Scientist: How does a small protein grip a surface where aromatic and aliphatic side chains lie among charged and polar ones? The target is a type II toxin-antitoxin system RelE/ParE family toxin from Roseimicrobium.

Its sequence is: MPRILRTLASKQDYNDIYSYIAADSPNHAANLLRKLDARLKVLSENNLMGRRRPELAENLRSYPEGNYVIFYQPIEDGIILIRVLHSARDITTDYFNESDTP

The starting 76-residue minibinder is: ESLGGYIDEKKLEKVIKEVFEEFKAKGLTDDVDAFVDAVYERVYEKYPEVFSGIEAITNYLTVKYMSKYLLKEYKQ

Predicted starting complex, target first:
């Protein structure tokens, strides 16, 4: 059974996305997070599908969803969601600290 | 419209209104954190399945931010 584990940082990312969008449209915020959830399910079932990102962190992969990029690590039976970041951000190694594991 | 295990917005609004009337009767509507916690607990009692599986975080955030939004609206 595919697993989806989440770091504290990725849970905070979900909160930040919701709160930013919900200021204008709570329904739009919920719909976006539902799309992210659906993508996470697909990634958990196909965990090598994302682009490898070794320049950012060991064992890290990424996959775009709308204006956001999902960053995850494959594991034997699923994924660990590491971050969900806006595609316009200057994404650097600072976003991927090892101390934030599930 | 429900999408599988996601909380129904109309059902959530009904729960939020119920908790608001209870808090209003006790003079507690200024305690936003307590209000959000009470709504969460009531949703958990009525619809515990929404806080399990992949939908859990999305449903939690929906409850949290809808509660804050509607509390502000109802107090006006």
């Amino acid at each position: 059974m595919p697993r989806i584990l989440r770091t504290l940082a990725s849970k905070q990312d979900y909160n930040d996305i919701y709160s930013y969008i919900a200021a204008d449209s709570p329904n739009h915020a919920a719909n976006l997070l539902r799309k992210l959830d659906a993508r996470l399910k697909v990634l958990s079932e196909n965990n090598l599908m994302g682009r490898r990102r070794p320049e950012l962190a060991e064992n890290l992969r990424s996959y775009p969803e709308g204006n956001y990029v999902i960053f995850y690590q494959p594991i034997e039976d699923g994924i660990i969601l590491i971050r969900v970041l806006h595609s316009a951000r200057d994404i650097t190694t600072d976003y991927f600290n090892e101390s934030d594991t599930p | 419209e429900s999408l599988g295990g996601y909380i129904d917005e109309k059902k959530l609004e009904k729960v939020i209104k119920e908790v608001f009337e209870e808090f209003k009767a006790k003079g507690l509507t200024d305690d936003v954190d307590a209000f959000v916690d009470a709504v969460y607990e009531r949703v958990y009692e009525k619809y515990p399945e929404v806080f399990s599986g992949i939908e859990a975080i999305t449903n939690y955030l929906t409850v949290k931010y809808m509660s804050k939004y509607l509390l502000k609206e109802y107090k006006q």

Colleague: All structures and outcomes here are computed predictions, with no binding measured. The binder mainly uses helix 3, laying Ile54, Ile57, Thr58, Leu61, Lys64 and Tyr65 against the target, with Tyr6 reaching in from a loop.

Scientist: What's the binding verdict on I57F/V63I?

Colleague: Favorable: stronger predicted binding makes this the current lead. Binder Phe57 keeps isoleucine's contacts with target Lys11 and Tyr14, though not Arg6, and its ring may fit those neighbors better. Binder position 63 has no lasting contact either way, but the two edits aren't separated.

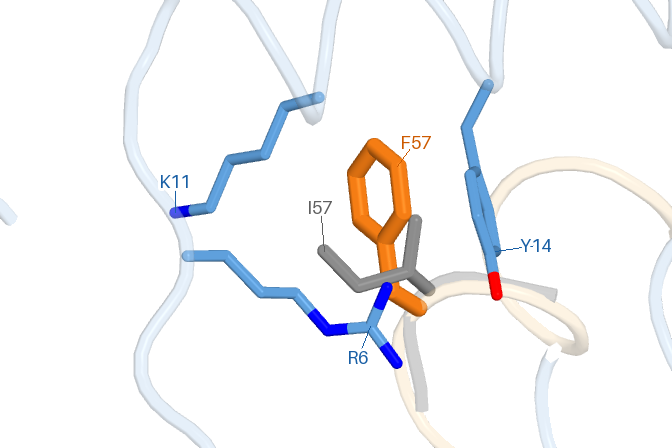
I57F beside target Arg6, Lys11 and Tyr14, with the old side chain gray, the new one orange and target residues blue. The close-ups each come from a single predicted structure, whose polar contacts are dashed; the text goes by what most predictions agree on, which may be fewer bonds.

Scientist: Does I54E/E55S favor binding or disfavor it?

Colleague: The prediction disfavors it, so the current lead stays. Binder Ile54 rests against target Ile4, Asp37 and Lys41, with a backbone hydrogen bond to Arg6. Glutamate only grazes Ile4 and Arg6, perhaps repelled by Asp37. Binder Ser55 loses a faint contact with Asp37, while binder Met66 reaches target Pro26.

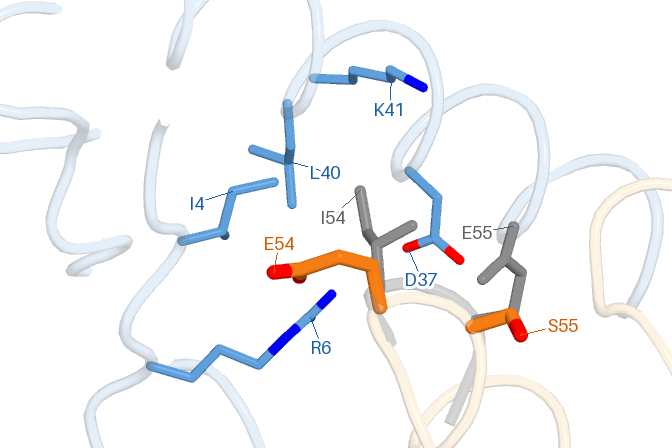
I54E/E55S near target Ile4, Arg6, Asp37 and Lys41.

Scientist: Is I54E/Y65F tolerated without loss of affinity?

Colleague: No, predicted affinity falls sharply. In the current lead, Tyr65 lies against target Asn15, Tyr18 and Ser19 and hydrogen-bonds to Asn15. This design removes that hydroxyl and puts a charge at binder position 54, but it cannot be placed reliably on the target, so no new contacts explain the loss.

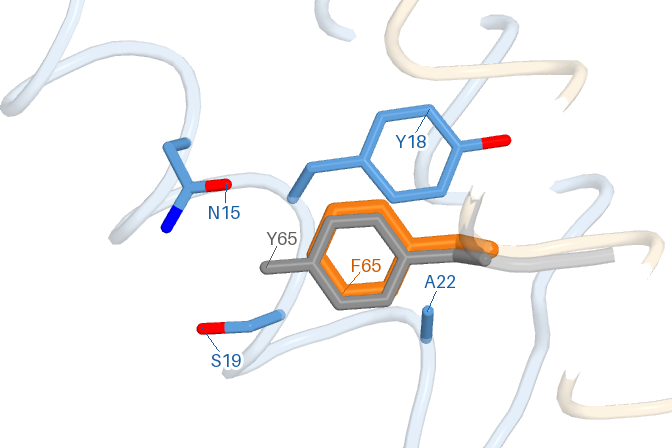
Y65F with target Asn15, Tyr18, Ser19 and Ala22.

Scientist: Does the G5K/E55S variant hold the target more tightly?

Colleague: Seemingly yes, as modelled, and it becomes the current lead. The edited sites explain little: binder loop position 5 still has no stable contact, and Ser55 brushes target Asp37 as glutamate did. Removing a negative charge there may help. Elsewhere, binder Glu1 gains a hydrogen bond to target Ile4's backbone and binder Leu3 meets Asp37, while binder Leu61 leaves target Leu33.

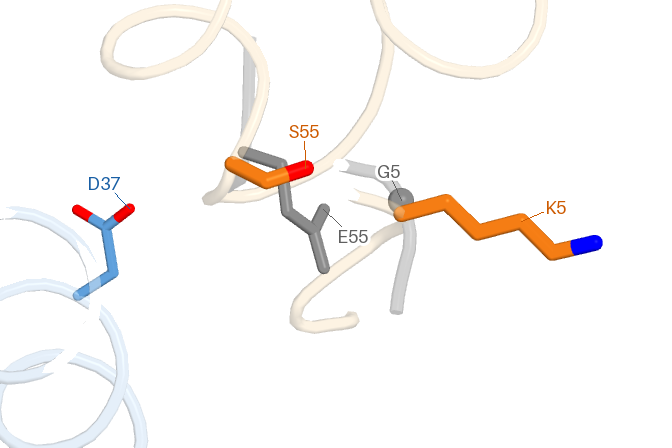
G5K/E55S with target Asp37.

Scientist: How would you rate E1D/I54Q?

Colleague: Most likely harmful to predicted binding, so it is dropped. Binder Glu1 hydrogen-bonds to the backbone of target Pro2 and Ile4, whereas the shorter aspartate only skims target Lys41. Binder Gln54 retains target Ile4 and the Arg6 bond but loses Asp37 and Lys41. Either loss could matter.

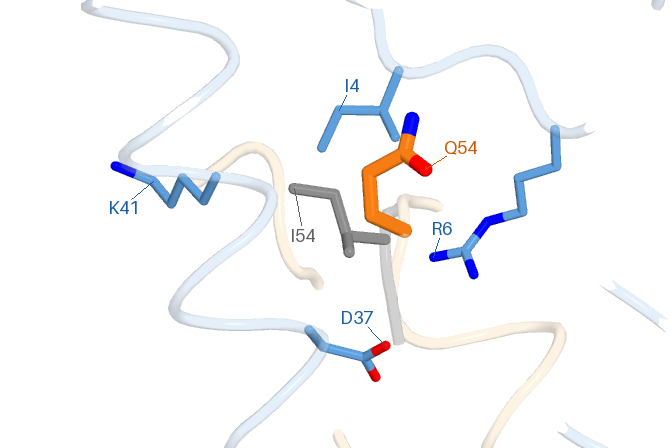
I54Q among target Ile4, Arg6, Asp37 and Lys41.

Scientist: What does E1M/I54E do to binding?

Colleague: It greatly weakens predicted binding. The binder's Met1 trades both hydrogen bonds for contact with the target's own Met1. Binder Glu54 keeps only target Ile4, although binder Met66 gains target Pro26. Every design with a polar residue at 54 has lost ground, suggesting this position needs a hydrophobic one.

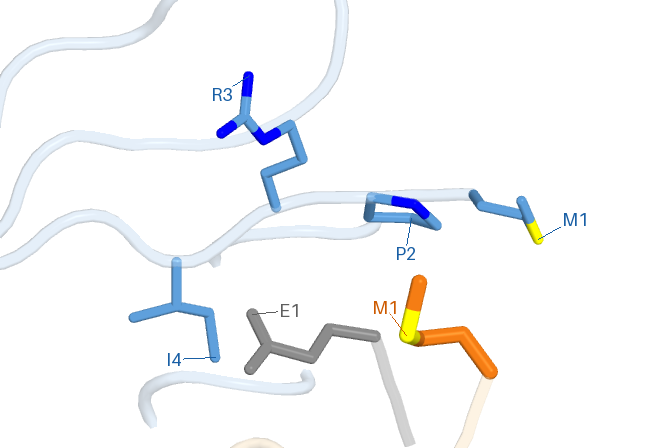
E1M beside target Met1, Pro2, Arg3 and Ile4.

Scientist: What's the verdict on E9L/T58M?

Colleague: Unfavorable: much weaker computed binding. In binder helix 1, Leu9 settles against target Asn27 and Ala30, which glutamate only grazed. Binder Met58 keeps target Leu33 and spreads across Tyr14, Arg34 and Asp37, but lacks threonine's hydrogen bond to Asp37. Its bulk may shift the binder, since Ile54 and Glu1 each lose a hydrogen bond. New contacts from binder Thr62 and Met66 don't compensate.

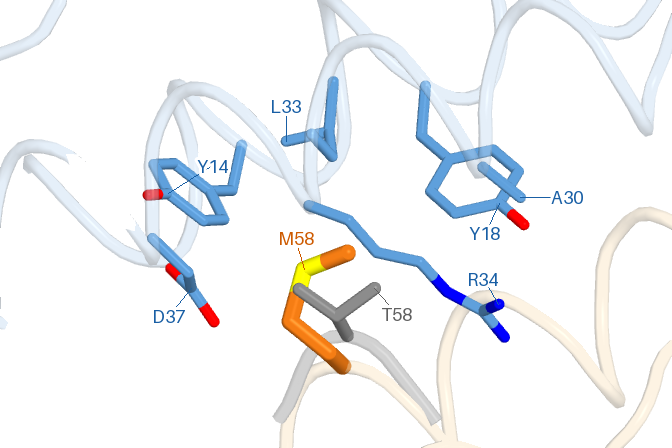
T58M among target Tyr14, Leu33, Arg34 and Asp37.

Scientist: Does F57Q/Y65T favor binding or disfavor it?

Colleague: It disfavors it in the predictions. Binder Gln57 still meets target Lys11 and Tyr14, but binder Thr65 keeps only target Tyr18, giving up Asn15 and Ser19. Two broad aromatic faces are gone, which plausibly leaves this target helix less well covered.

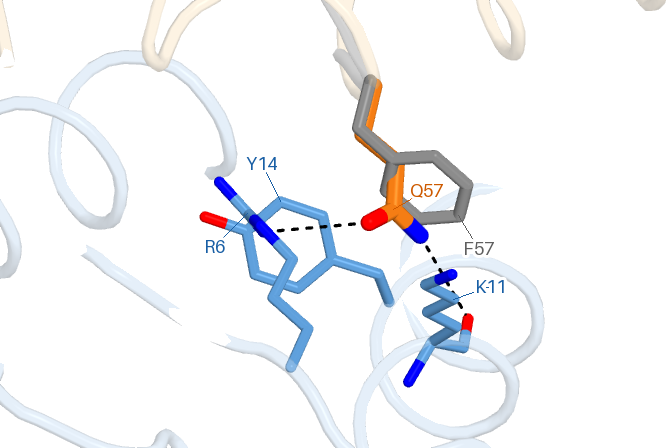
F57Q beside target Arg6, Lys11 and Tyr14.

Scientist: Is Y60F/M66K tolerated without loss of affinity?

Colleague: Yes, predicted affinity is about unchanged, and the current lead stays. Neither of these helix 3 positions makes persistent target contact before or after, which may be why losing a hydroxyl and adding a charge matter so little.

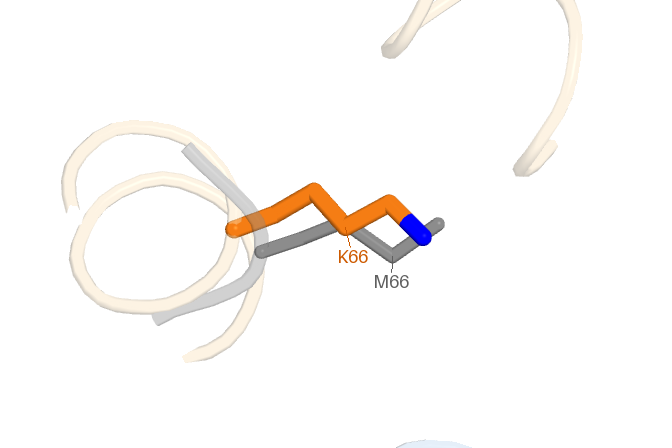
M66K, with no target residue near enough to draw.

Scientist: Does Y65F/Y69R tighten the grip?

Colleague: Seemingly yes; the modelled gain makes it the current lead. Binder Phe65 still covers target Asn15, Tyr18 and Ser19 without the hydrogen bond, so the hydroxyl looks dispensable. Binder Arg69 only brushes target Pro26, as tyrosine did, and binder Leu61 loses Tyr18. These contacts don't explain the gain, though the result suggests Phe65 alone wasn't the trouble in I54E/Y65F.

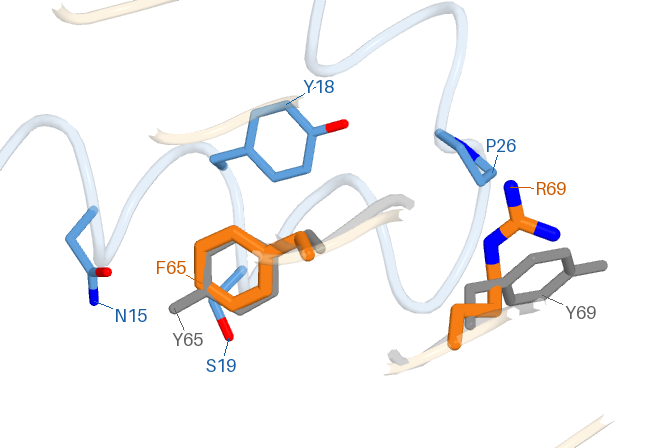
Y65F/Y69R near target Asn15, Tyr18, Ser19 and Pro26.

Scientist: How does T62D/F65A rate?

Colleague: Most likely very harmful to predicted binding, and it is set aside. Alanine removes the binder's ring from target Asn15, Tyr18 and Ser19, while aspartate adds a charge where binder Thr62 lightly touched Tyr18. Both could be costly, but without a dependable bound arrangement that remains conjecture.

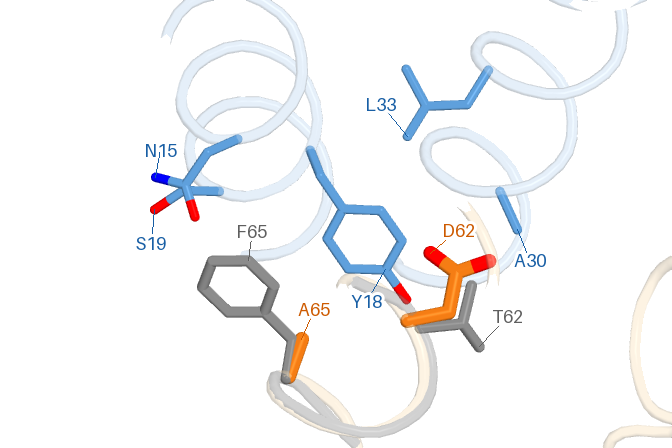
T62D/F65A laid onto the earlier design's pose, near target Asn15, Tyr18, Ser19 and Leu33.

Scientist: What does F57S/F65Y do?

Colleague: It weakens computed binding. Little Ser57 only skims target Arg6 and Tyr14, where the binder's phenylalanine lay against Lys11 and Tyr14. Binder Tyr65 restores its bond to target Asn15, and binder Leu61 regains target Tyr18. Lost packing at 57 is a plausible cause, though reversing Y65F may contribute.

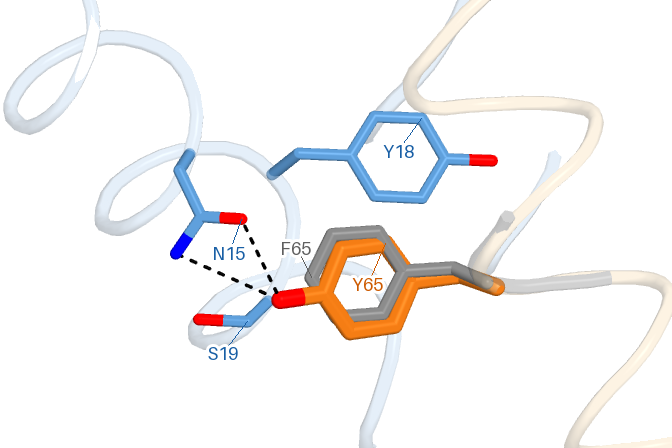
F65Y beside target Asn15, Tyr18 and Ser19.

Scientist: And the binding verdict on Y6K/T58S?

Colleague: Unfavorable: binding is predicted to be far weaker. Binder Tyr6 lies against target Arg34 and Asp37 and hydrogen-bonds to Asp37. Lysine keeps Arg34 but bonds to target Asn31 instead. Nearby, binder Leu3 and Gly4 gain contacts while Glu1 loses its bond to target Ile4. Binder Ser58 preserves threonine's contacts with target Leu33 and Asp37, so suspicion falls on the loop, although the missing methyl could matter.

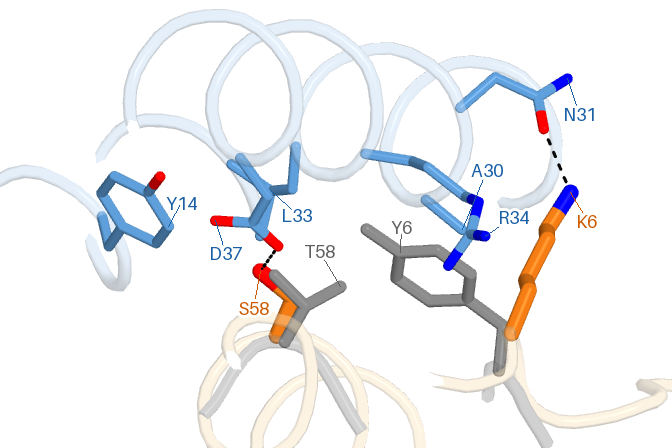
Y6K/T58S with target Asn31, Leu33, Arg34 and Asp37.

Scientist: Does E9Q/S55N favor or disfavor binding?

Colleague: It strongly disfavors it, as modelled. Binder Gln9 turns a faint contact with target Asn27 into a hydrogen bond, and binder Asn55 grazes target Asp37 as serine did. However, binder Tyr6 loses its hydrogen bond to Asp37. That may contribute, but the contacts hardly explain so large a drop.

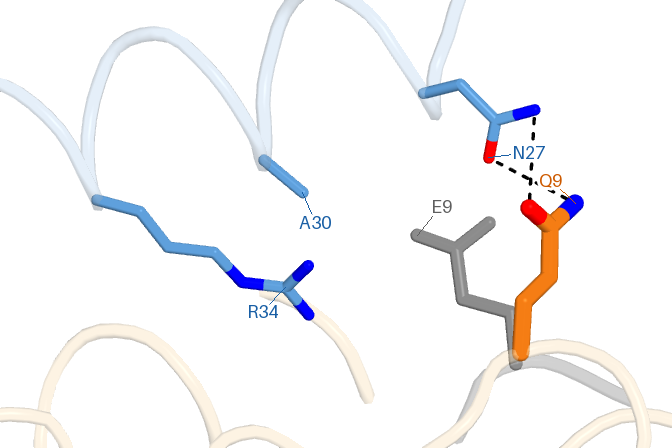
E9Q near target Asn27, Ala30 and Arg34.

Scientist: Can the binder take Y6G/L70K without losing affinity?

Colleague: No, expected affinity falls. Binder Gly6 only brushes target Arg34 and loses Asp37, while binder position 70 stays out of the interface. The binder's Glu1 loses both hydrogen bonds and its Phe65 leaves target Asn15, despite gains at binder Leu3, Ser55 and Thr62. Tyrosine may help hold the loop in place.

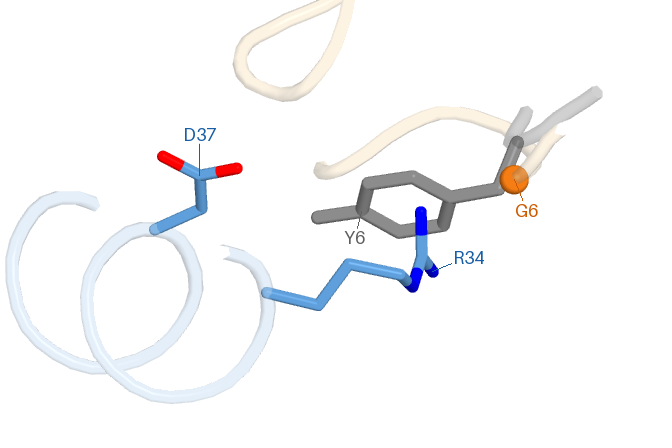
Y6G beside target Arg34 and Asp37.

Scientist: Does the L61Q/K64R variant hold on more tightly?

Colleague: Seemingly not; its predicted grip loosens greatly. Binder Leu61 sits against target Tyr14 and Asn15, whereas glutamine exchanges Tyr14 for Tyr18 and Leu33, possibly burying a polar amide unfavorably. Binder Arg64 loses lysine's hydrogen bond to Asn15. Binder Phe65 also leaves Asn15, and binder Ile54 loses its bond to target Arg6.

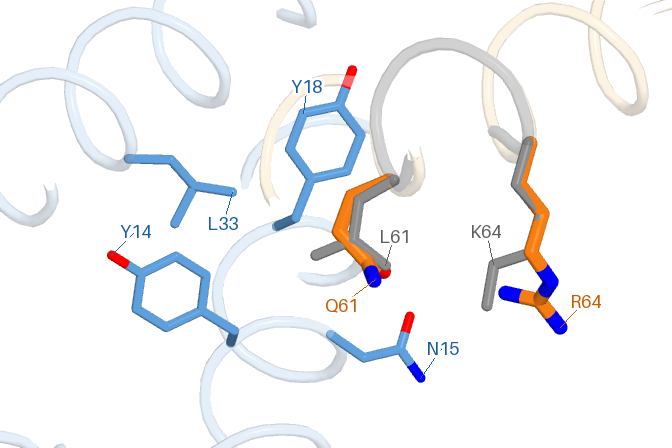
L61Q/K64R among target Tyr14, Asn15, Tyr18 and Leu33.

Scientist: What does Y6G/I54V do to binding?

Colleague: It weakens predicted binding, so the current lead stands. The binder's smaller Val54 retains target Ile4, Asp37 and the Arg6 bond but misses Lys41. Binder Gly6 again only grazes target Arg34, and binder Glu1 loses both bonds, although binder Ser55 bonds to Arg34 and Asp37. The resemblance to Y6G/L70K suggests glycine is costly, leaving valine's effect unresolved.

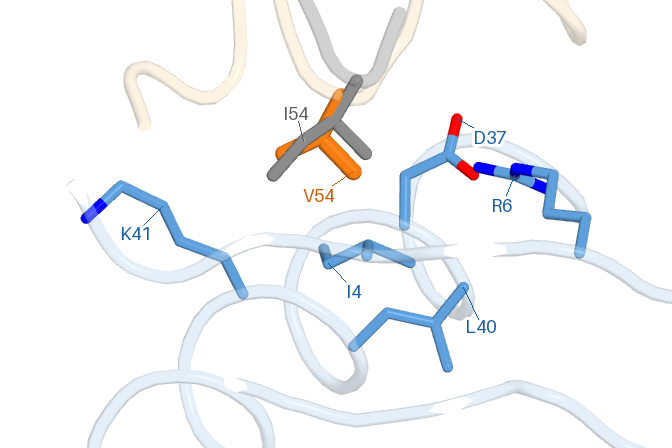
I54V among target Ile4, Arg6, Asp37 and Lys41.

Scientist: Which design comes out best overall?

Colleague: The one carrying G5K/E55S/I57F/V63I/Y65F/Y69R. It is predicted to bind far better than the start, with a confidently modelled interface.

Its sequence is: ESLGKYIDEKKLEKVIKEVFEEFKAKGLTDDVDAFVDAVYERVYEKYPEVFSGISAFTNYLTIKFMSKRLLKEYKQ

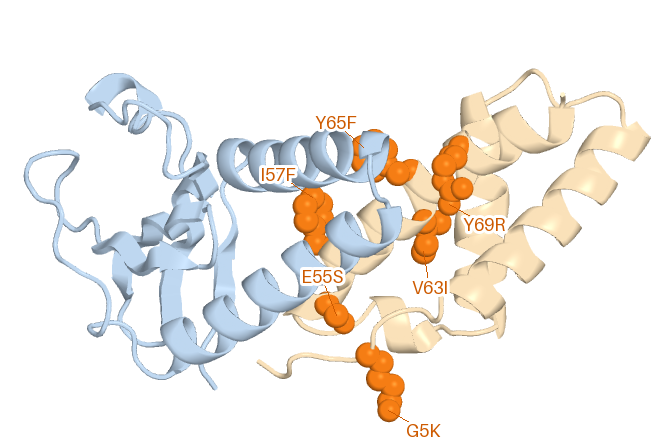
The final complex, with the target pale blue, the binder pale orange and side chains that differ from the start as orange spheres.

Scientist: So what does this target want from a binder?

Colleague: The predictions favor a hydrophobic face on binder helix 3: Ile54 against target Ile4, Asp37 and Lys41, Phe57 against Lys11 and Tyr14, Leu61 against Tyr14 and Asn15, and an aromatic ring at 65 over Asn15, Tyr18 and Ser19. Around it, they favor hydrogen bonds from binder Tyr6 and Thr58 to target Asp37, binder Lys64 to target Asn15, and binder Glu1 to the target's N-terminal backbone, with a small serine at binder position 55.

In the binder, they discourage polar residues at 54, 57 or 61, bulk at 58, and removing the rings at 6 or 65. Because the edits come in pairs, each preference is an inference, but new contacts elsewhere repeatedly fail to make up for disturbing these positions.